The starting design is a 65-residue minibinder with two helices and a short strand. Its target is deoxyuridine 5'-triphosphate nucleotidohydrolase from Archaeoglobales.

Target sequence: MCVLTSSEIKERIERDGLIRDYIDLDVQLQPNGFDCTLRSIARIRGVGRVDFDNKERKIPEVEEIDFQNWVYLPRGVYRAYINEVIKLSDDLMAIGRPRSSIVRCGANILTAVWDAGYEGRSEVSLVVYNDLGLWLKRNARIMQLIFLRLKSKTNIYSGIYKYENI

Starting binder: NPPKSWSDMSEAERDEIVEELLAALREGRPFTVNIDDETPDVLRRVTLRFFIAKGMASESALDDQ

Computed backbone of the complex, before any changes:
Amino acid sequence: MCVLTSSEIKERIERDGLIRDYIDLDVQLQPNGFDCTLRSIARIRGVGRVDFDNKERKIPEVEEIDFQNWVYLPRGVYRAYINEVIKLSDDLMAIGRPRSSIVRCGANILTAVWDAGYEGRSEVSLVVYNDLGLWLKRNARIMQLIFLRLKSKTNIYSGIYKYENI
Amino acid sequence: NPPKSWSDMSEAERDEIVEELLAALREGRPFTVNIDDETPDVLRRVTLRFFIAKGMASESALDDQ
Repeated sequence: MCVLTSSEIKERIERDGLIRDYIDLDVQLQPNGFDCTLRSIARIRGVGRVDFDNKERKIPEVEEIDFQNWVYLPRGVYRAYINEVIKLSDDLMAIGRPRSSIVRCGANILTAVWDAGYEGRSEVSLVVYNDLGLWLKRNARIMQLIFLRLKSKTNIYSGIYKYENI
Repeated sequence: NPPKSWSDMSEAERDEIVEELLAALREGRPFTVNIDDETPDVLRRVTLRFFIAKGMASESALDDQ
């Protein structure tokens, strides 16, 4: 088990297309991760429903907040979309954590796990806890992905989010 | 439309942006603006003064520019 280093992430980008549509590779590469950038933000507009076998699952609709450059977000929970397309081979998974700047501003990025074989332009939850709100710029670096080598190859992700937002 | 620099705007344009921000703050809704340069310090200060007036922040926060 090993977390990919900056150079290993770069090699996988070149070899396998691990990450596409980044803005500035040198800025976004970190010692042991990759900083993803803000593409768009939406309000969650509906009641969700989650069950065991997904036969009754309902993912709520969203309402995009139309902005070109800067947006002010009051305290609340939002769906955030990144610019980057992530493509994991059958030997890699990923996890995400908010950038420390986001945390220090009184906000969080909540993520699921990126399963092996996932490919998509990912969606995450942006939670603004700060009662004074948060100013964000389009393309701000908001989240760091950490890539983990699996001990062996595994079956690939086949869920409904594969190829999302591409 | 391409973003504008705050300093290149007319007084009327700046006033309109500030009034729209204040309206959004009063209504608790997101606000957007298309400015091409730095963090909008003027707008950040307007945001902060709004919350100071509501007793949610202190005047000392303005000094930490």

The binder's strand pairs with a target strand, through backbone hydrogen bonds from binder F31 and V33 to target Y72 and W70. The helices rest against target W70, Y72, L132 and W135. All structures and binding changes here come from a computational model, not from measurement. Each variant is built on the running best, initially the starting design.

## L48Q

Problem: Binder L48, in the second helix, only grazes target L132. Does L48Q affect predicted binding?

Solution: It seems to: predicted binding weakens, so L48 stays. Glutamine grazes the same residue, and the contacts leave the loss unexplained.

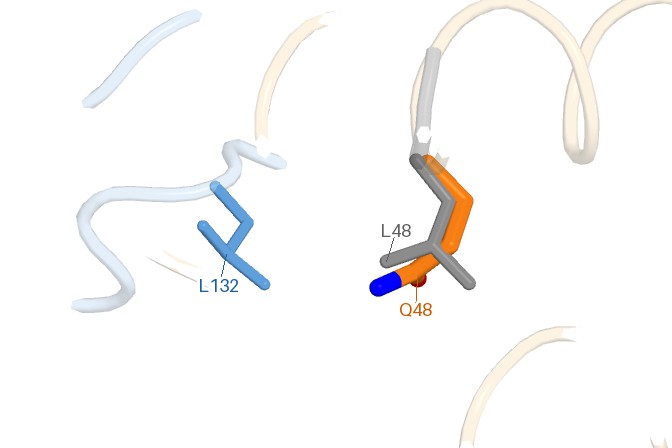
L48Q beside target L132, with the old side chain gray, the new one orange and the target residue blue. The close-ups each come from a single predicted structure, whose polar contacts are dashed; the text counts only contacts that most of the models share.

## N1E

Problem: The binder's first residue, N1, brushes target Q68. Would N1E be a gain or a loss?

Solution: A predicted gain, and E1 joins the running best. It still only brushes Q68, while binder T39 loses contact with target W70. Neither observation accounts for the improvement.

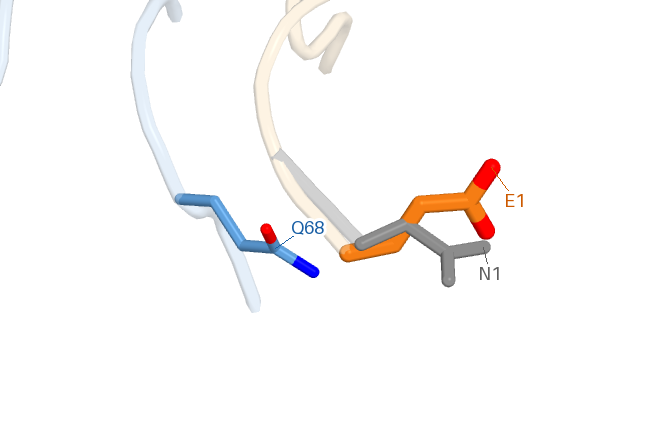
N1E near target Q68.

## L25R

Problem: Binder L25, in the first helix, rests against target Y72. Should the L25R variant bind worse than the running best?

Solution: Yes, far worse by prediction, and it is dropped. The model cannot place the binder with confidence. A long, charged side chain probably suits this aromatic contact poorly.

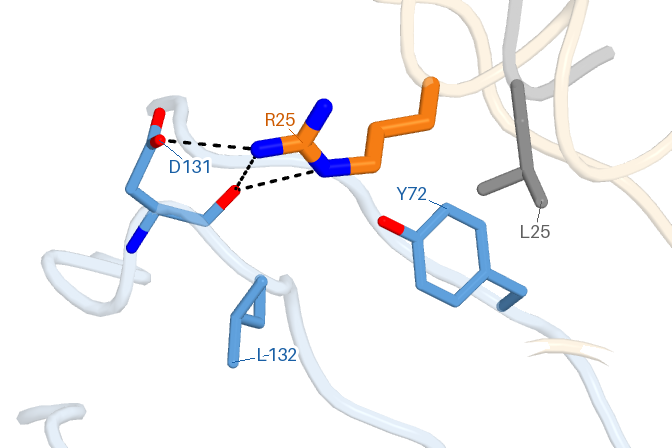
L25R with target Y72, D131 and L132.

## L21T

Problem: One helical turn away, binder L21 lies against target W135. Does the L21T variant hold on as well as before?

Solution: No, it is predicted to hold on far less well, so L21 stays. No reliable pose emerges. Threonine, shorter and more polar, may cover the tryptophan poorly or unsettle the helix.

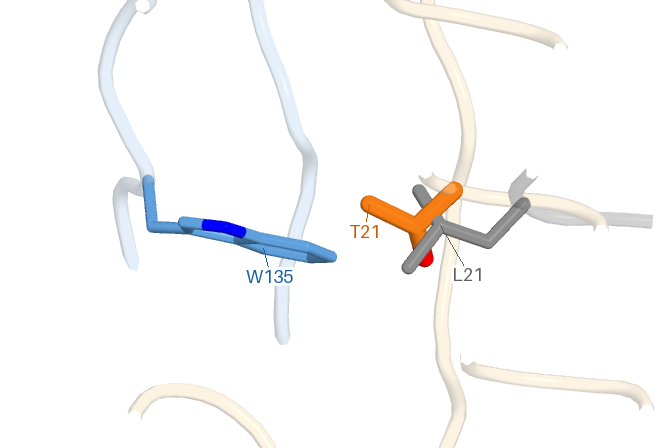
L21T beside target W135.

## P40F, T47L and F51H

Problem: In the binder's second helix, P40 touches target W70, T47 touches target Y72 and hydrogen-bonds to W135, and F51 meets target L132. Will P40F, T47L and F51H let the binder engage more strongly?

Solution: No, far less strongly in the model, and none is kept. The binder's placement becomes uncertain. Losing threonine's hydroxyl or making position 51 more polar could hurt, but no swap is isolated.

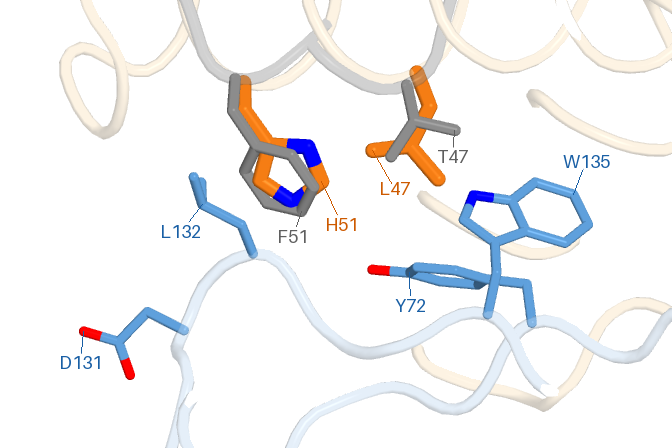
T47L and F51H with target Y72, D131, L132 and W135.

## L25I

Problem: L25I swaps the binder leucine lying on target Y72 for its isomer. Which binds more tightly, this variant or the running best?

Solution: The running best, by a wide predicted margin, and it stands. The variant has no dependable pose. Since both arginine and isoleucine fare badly, the site probably needs leucine's shape as well as its hydrophobicity.

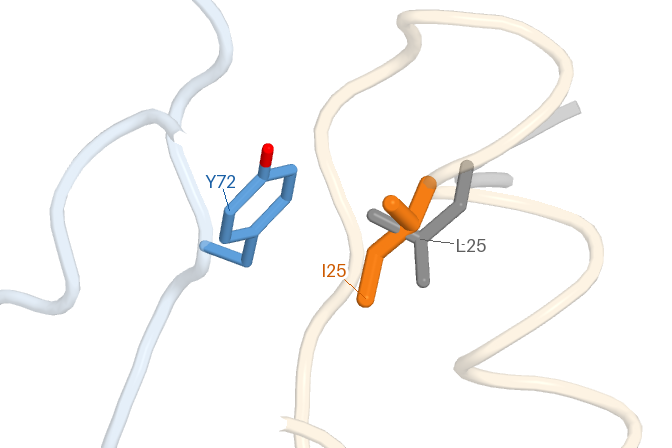
L25I beside target Y72.

## I35V and P40F

Problem: Binder I35, in a loop, makes a backbone hydrogen bond to target N69, and binder P40 touches target W70. Do I35V and P40F affect binding?

Solution: They seem to: predicted binding improves greatly, and both are carried forward. V35 keeps the bond, and F40 spans target W70 and W135. Binder T32 gains a hydrogen bond to the backbone of target D66, and binder N34 one to target N69, while binder L43 leaves W135. A ring bridging two tryptophans is a plausible cause, though V35 may contribute.

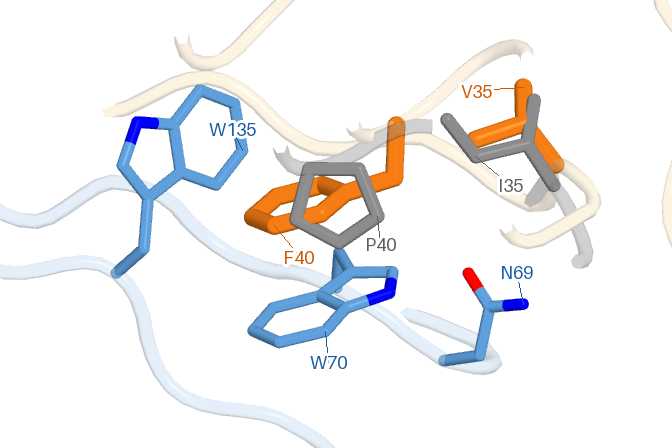
I35V and P40F with target N69, W70 and W135.

## P3V and R29F

Problem: In the binder's loops, P3 skims target N69, and R29 skims target R43, Y72 and P74. Would P3V with R29F be a gain or a loss?

Solution: A large predicted loss, so both are discarded. The same faint contacts persist and offer no explanation.

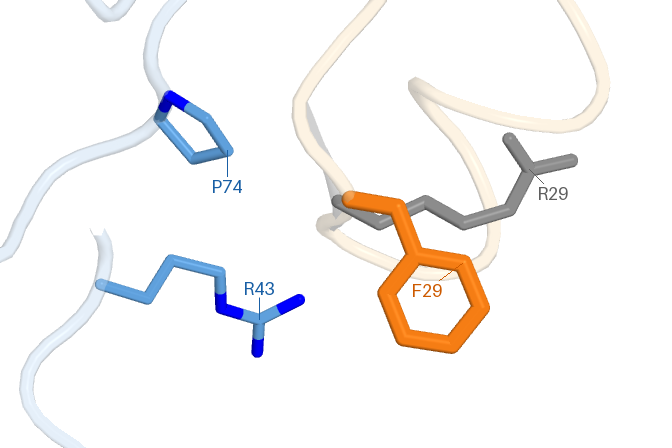
R29F near target R43 and P74.

## S7K, P30V and R44H

Problem: Binder S7 has no lasting target contact, binder P30 nestles against target R43, I65, L73 and P74, and binder R44 grazes target W135. Should a variant with S7K, P30V and R44H bind worse than the running best?

Solution: No, it is predicted to bind better, and all three swaps are kept. K7 stays clear, H44 still grazes W135, and V30 packs only against R43 and I65. Binder T32 loses its bond to target D66. These thinner contacts do not explain the gain.

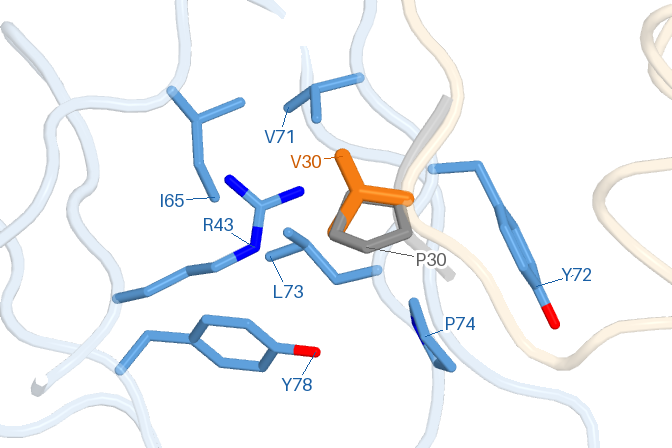
P30V among target R43, I65, L73, P74 and their neighbors.

## L21F, N34S and F40L

Problem: Binder L21 touches target W135, binder N34 hydrogen-bonds to target Q68 and N69, and binder F40 spans target W70 and W135. With L21F, N34S and F40L, does the binder hold on as well?

Solution: No, its predicted grip is far weaker, and the variant is dropped. F21 adds target Y72 and L40 reaches both tryptophans, but S34 loses the hydrogen bonds. Binder F31 leaves W135, binder V35 loses its bond to N69, and a salt bridge from binder D37 to target K137 disappears. The eroded polar network may outweigh the added packing.

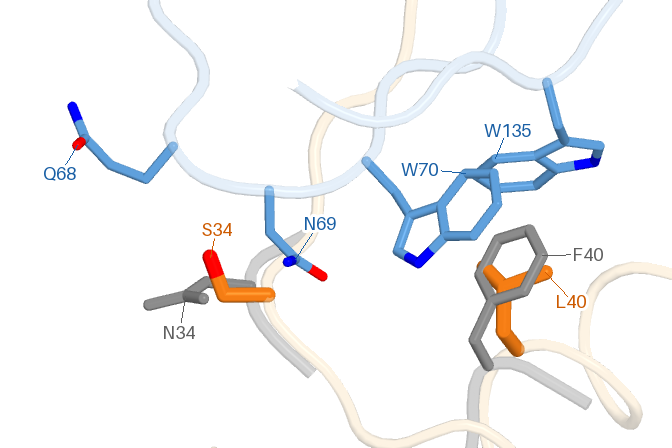
F40L and N34S with target Q68, N69, W70 and W135.

## K4L and V33P

Problem: Binder K4 makes no steady contact, while binder V33 pairs its backbone with target W70. Will K4L and V33P let the binder engage more strongly?

Solution: No, about as strongly by prediction, so the running best stands. Proline has no amide hydrogen to donate, and the W70 bond goes, as does the bond from binder N34 to target Q68. New contacts may compensate: P33 meets target W135, and binder T32 bonds to the backbone of target D66.

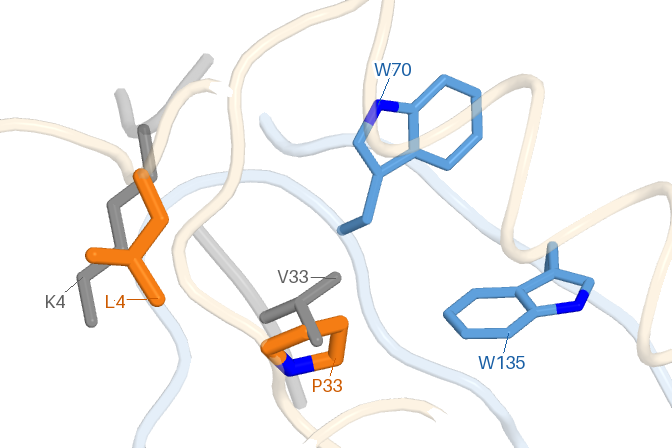
V33P and K4L, shown with target W70 and W135.

## L25M and F51V

Problem: Binder L25 leans on target Y72, and binder F51 on target L132. Which binds more tightly, the variant with L25M and F51V or the running best?

Solution: The running best is predicted to be far tighter, and remains. Both new residues keep those partners, but binder T47 trades its hydrogen bond to target W135 for packing, and binder M56 leaves target D131 and L132. Altered side-chain shapes may shift the helices, with either swap responsible.

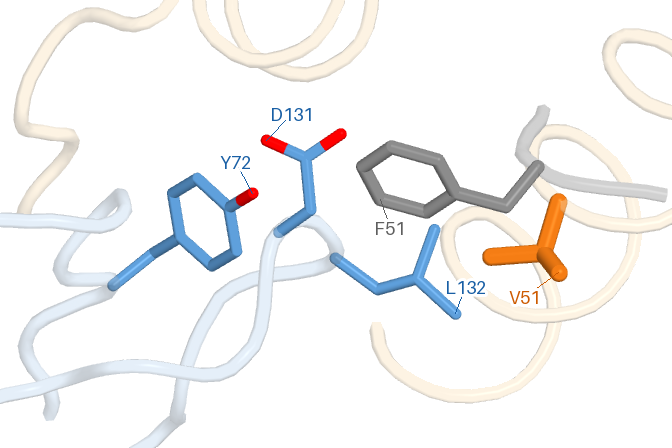
F51V with target Y72, D131 and L132.

## E1N and A57L

Problem: Binder E1 lightly touches target Q68, and binder A57 now only grazes target L132. Do E1N and A57L affect binding?

Solution: They don't appear to in the model, and neither is kept. N1 brushes Q68, while L57 settles against L132. Either the leucine offsets the reversal of N1E, or E1 matters less in this background.

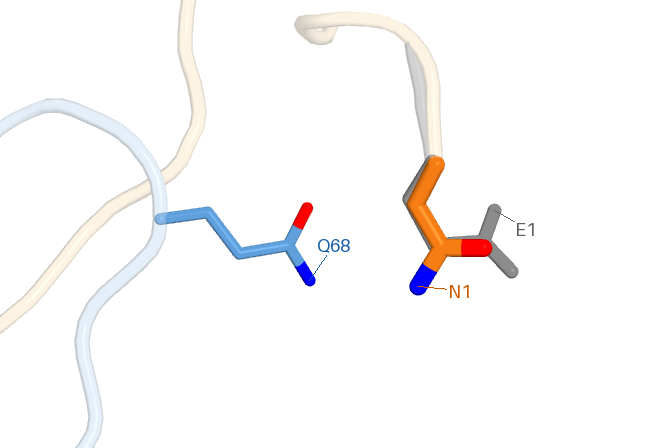
E1N near target Q68.

## E1Y, D37N and F40N

Problem: Binder E1 brushes target Q68, binder D37 forms a salt bridge with target K137, and binder F40 covers target W70 and W135. Would E1Y, D37N and F40N be a gain or a loss?

Solution: A large computed loss, and the variant is set aside. Y1 stays marginal, N37 hydrogen-bonds to W70 and K137, and N40 keeps only W70 as binder L43 returns to W135. Giving up both a charge pair and aromatic cover is the likely cost.

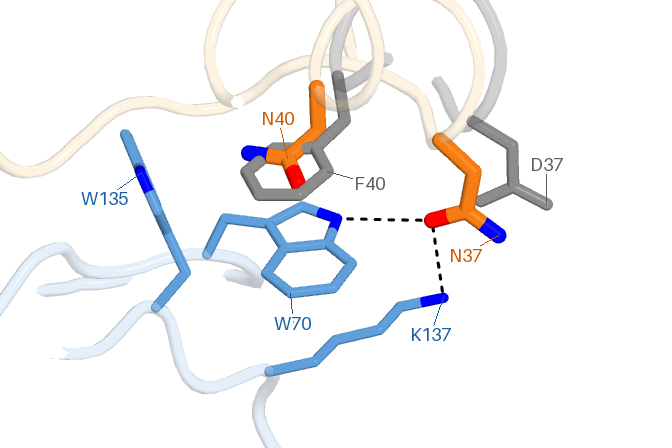
F40N and D37N with target W70, W135 and K137.

## T32Q, N34Q and T47F

Problem: Binder T32 sits against target F67 and V71, binder N34 bonds to target Q68 and N69, and binder T47 bonds to target W135. Should a variant with T32Q, N34Q and T47F bind worse?

Solution: Yes, it is expected to bind far worse, and is not kept. Q32 retains its partners, Q34 touches its own without bonding, and F47 lies against target Y72 and W135. Binder V35 also loses its bond to N69. Packing seems a poor substitute for these hydrogen bonds.

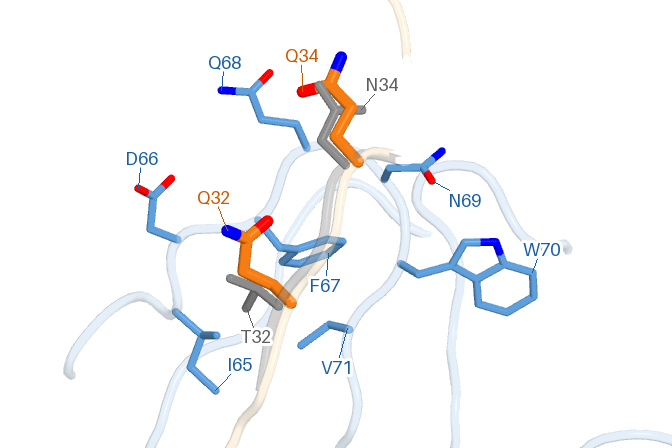
T32Q and N34Q along target residues I65 to V71.

## A57L and D64G

Problem: In the binder's tail, A57 grazes target L132 and D64 has no persistent contact. With A57L and D64G, does the binder hold on as well as before?

Solution: Yes, about as well by prediction, leaving the running best unchanged. L57 again rests on L132 without a net gain, suggesting that extra packing here is worth little.

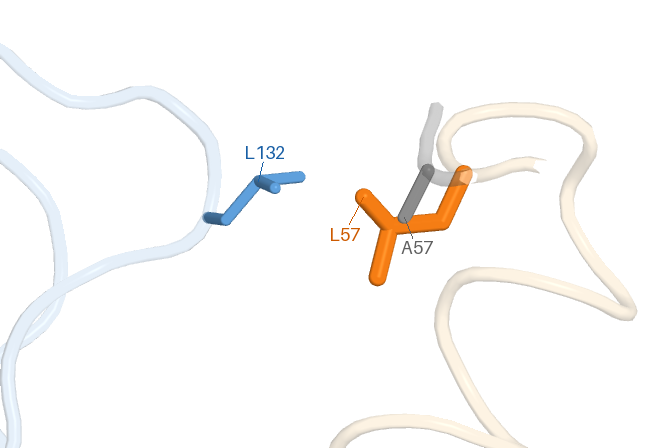
A57L beside target L132.

## E1H and T47W

Problem: Binder E1 skims target Q68, and binder T47 hydrogen-bonds to target W135. Will E1H and T47W let the binder engage more strongly?

Solution: No, less strongly in the model, so both are dropped. H1 meets Q68, W47 spreads over target Y72, L132 and W135, and binder F31 gains packing on Y72. The hydrogen bond is gone, however. Every variant replacing T47 loses ground, hinting that its hydroxyl matters, though each carries other swaps.

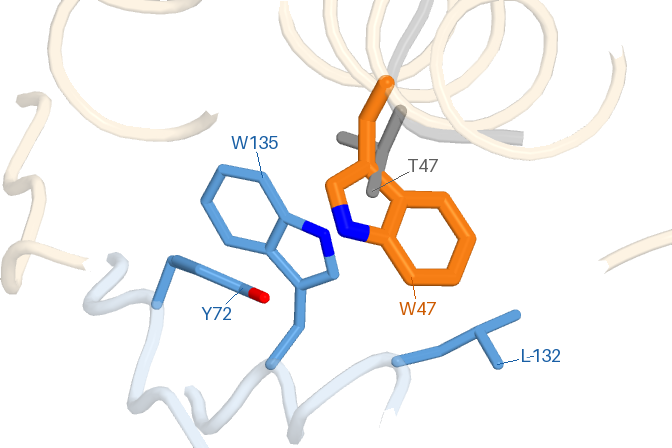
T47W with target Y72, L132 and W135.

## F31A and V35P

Problem: Binder F31 pairs its backbone with target Y72 and touches target W135, while binder V35 makes a backbone bond to target N69. Which binds more tightly, the variant with F31A and V35P or the running best?

Solution: The running best does, by a large computed margin, and is retained. Both bonds survive, but A31 touches Y72 instead of W135, and P35 meets target W70. Binder V33 loses its pairing with W70, and binder T32 moves from target F67 and V71 to D66. Despite new hydrogen bonds nearby, the strand probably sits less well.

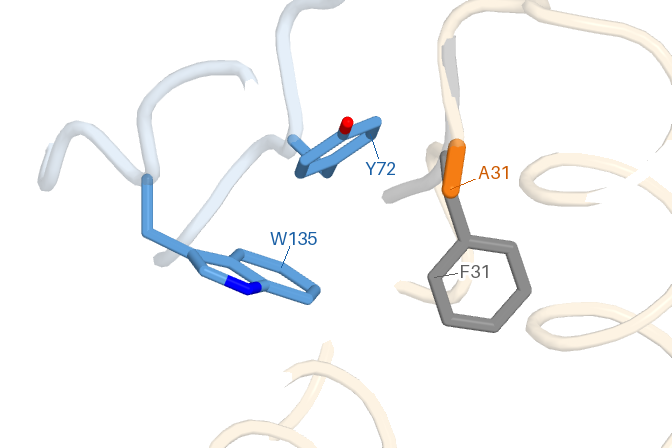
F31A with target Y72 and W135.

## What the target wants

The overall best carries N1E, S7K, P30V, I35V, P40F and R44H. It is predicted to bind far better than the start, with a confidently modelled interface.

Final binder: EPPKSWKDMSEAERDEIVEELLAALREGRVFTVNVDDETFDVLHRVTLRFFIAKGMASESALDDQ

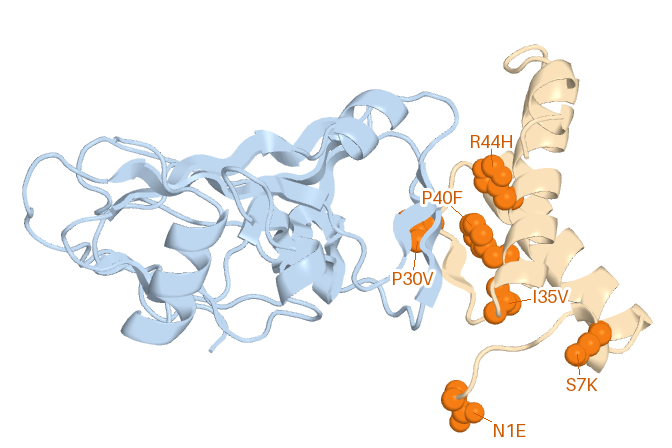
The final complex, with the target pale blue, the binder pale orange and side chains that differ from the start as orange spheres.

The predictions favor a binder strand, F31 to V33, paired with target W70 to Y72 and flanked by well-fitted hydrophobic side chains. The clearest evidence is for binder leucines at 21 and 25, against target W135 and Y72. Combined swaps also suggest phenylalanines at binder position 40 across both target tryptophans, at 31 on W135 and at 51 on target L132.

Around this patch, the predictions favor short polar side chains, again judging from combined swaps: binder N34 for target Q68 and N69, binder D37 for target K137, and binder T47 for target W135. They disfavor trading these bonds for bulk, shrinking the aromatic residues, or putting charged or beta-branched side chains in place of the two leucines. They also counsel care at lightly touching positions such as binder L48, where a swap can weaken predicted binding without visibly changing a contact.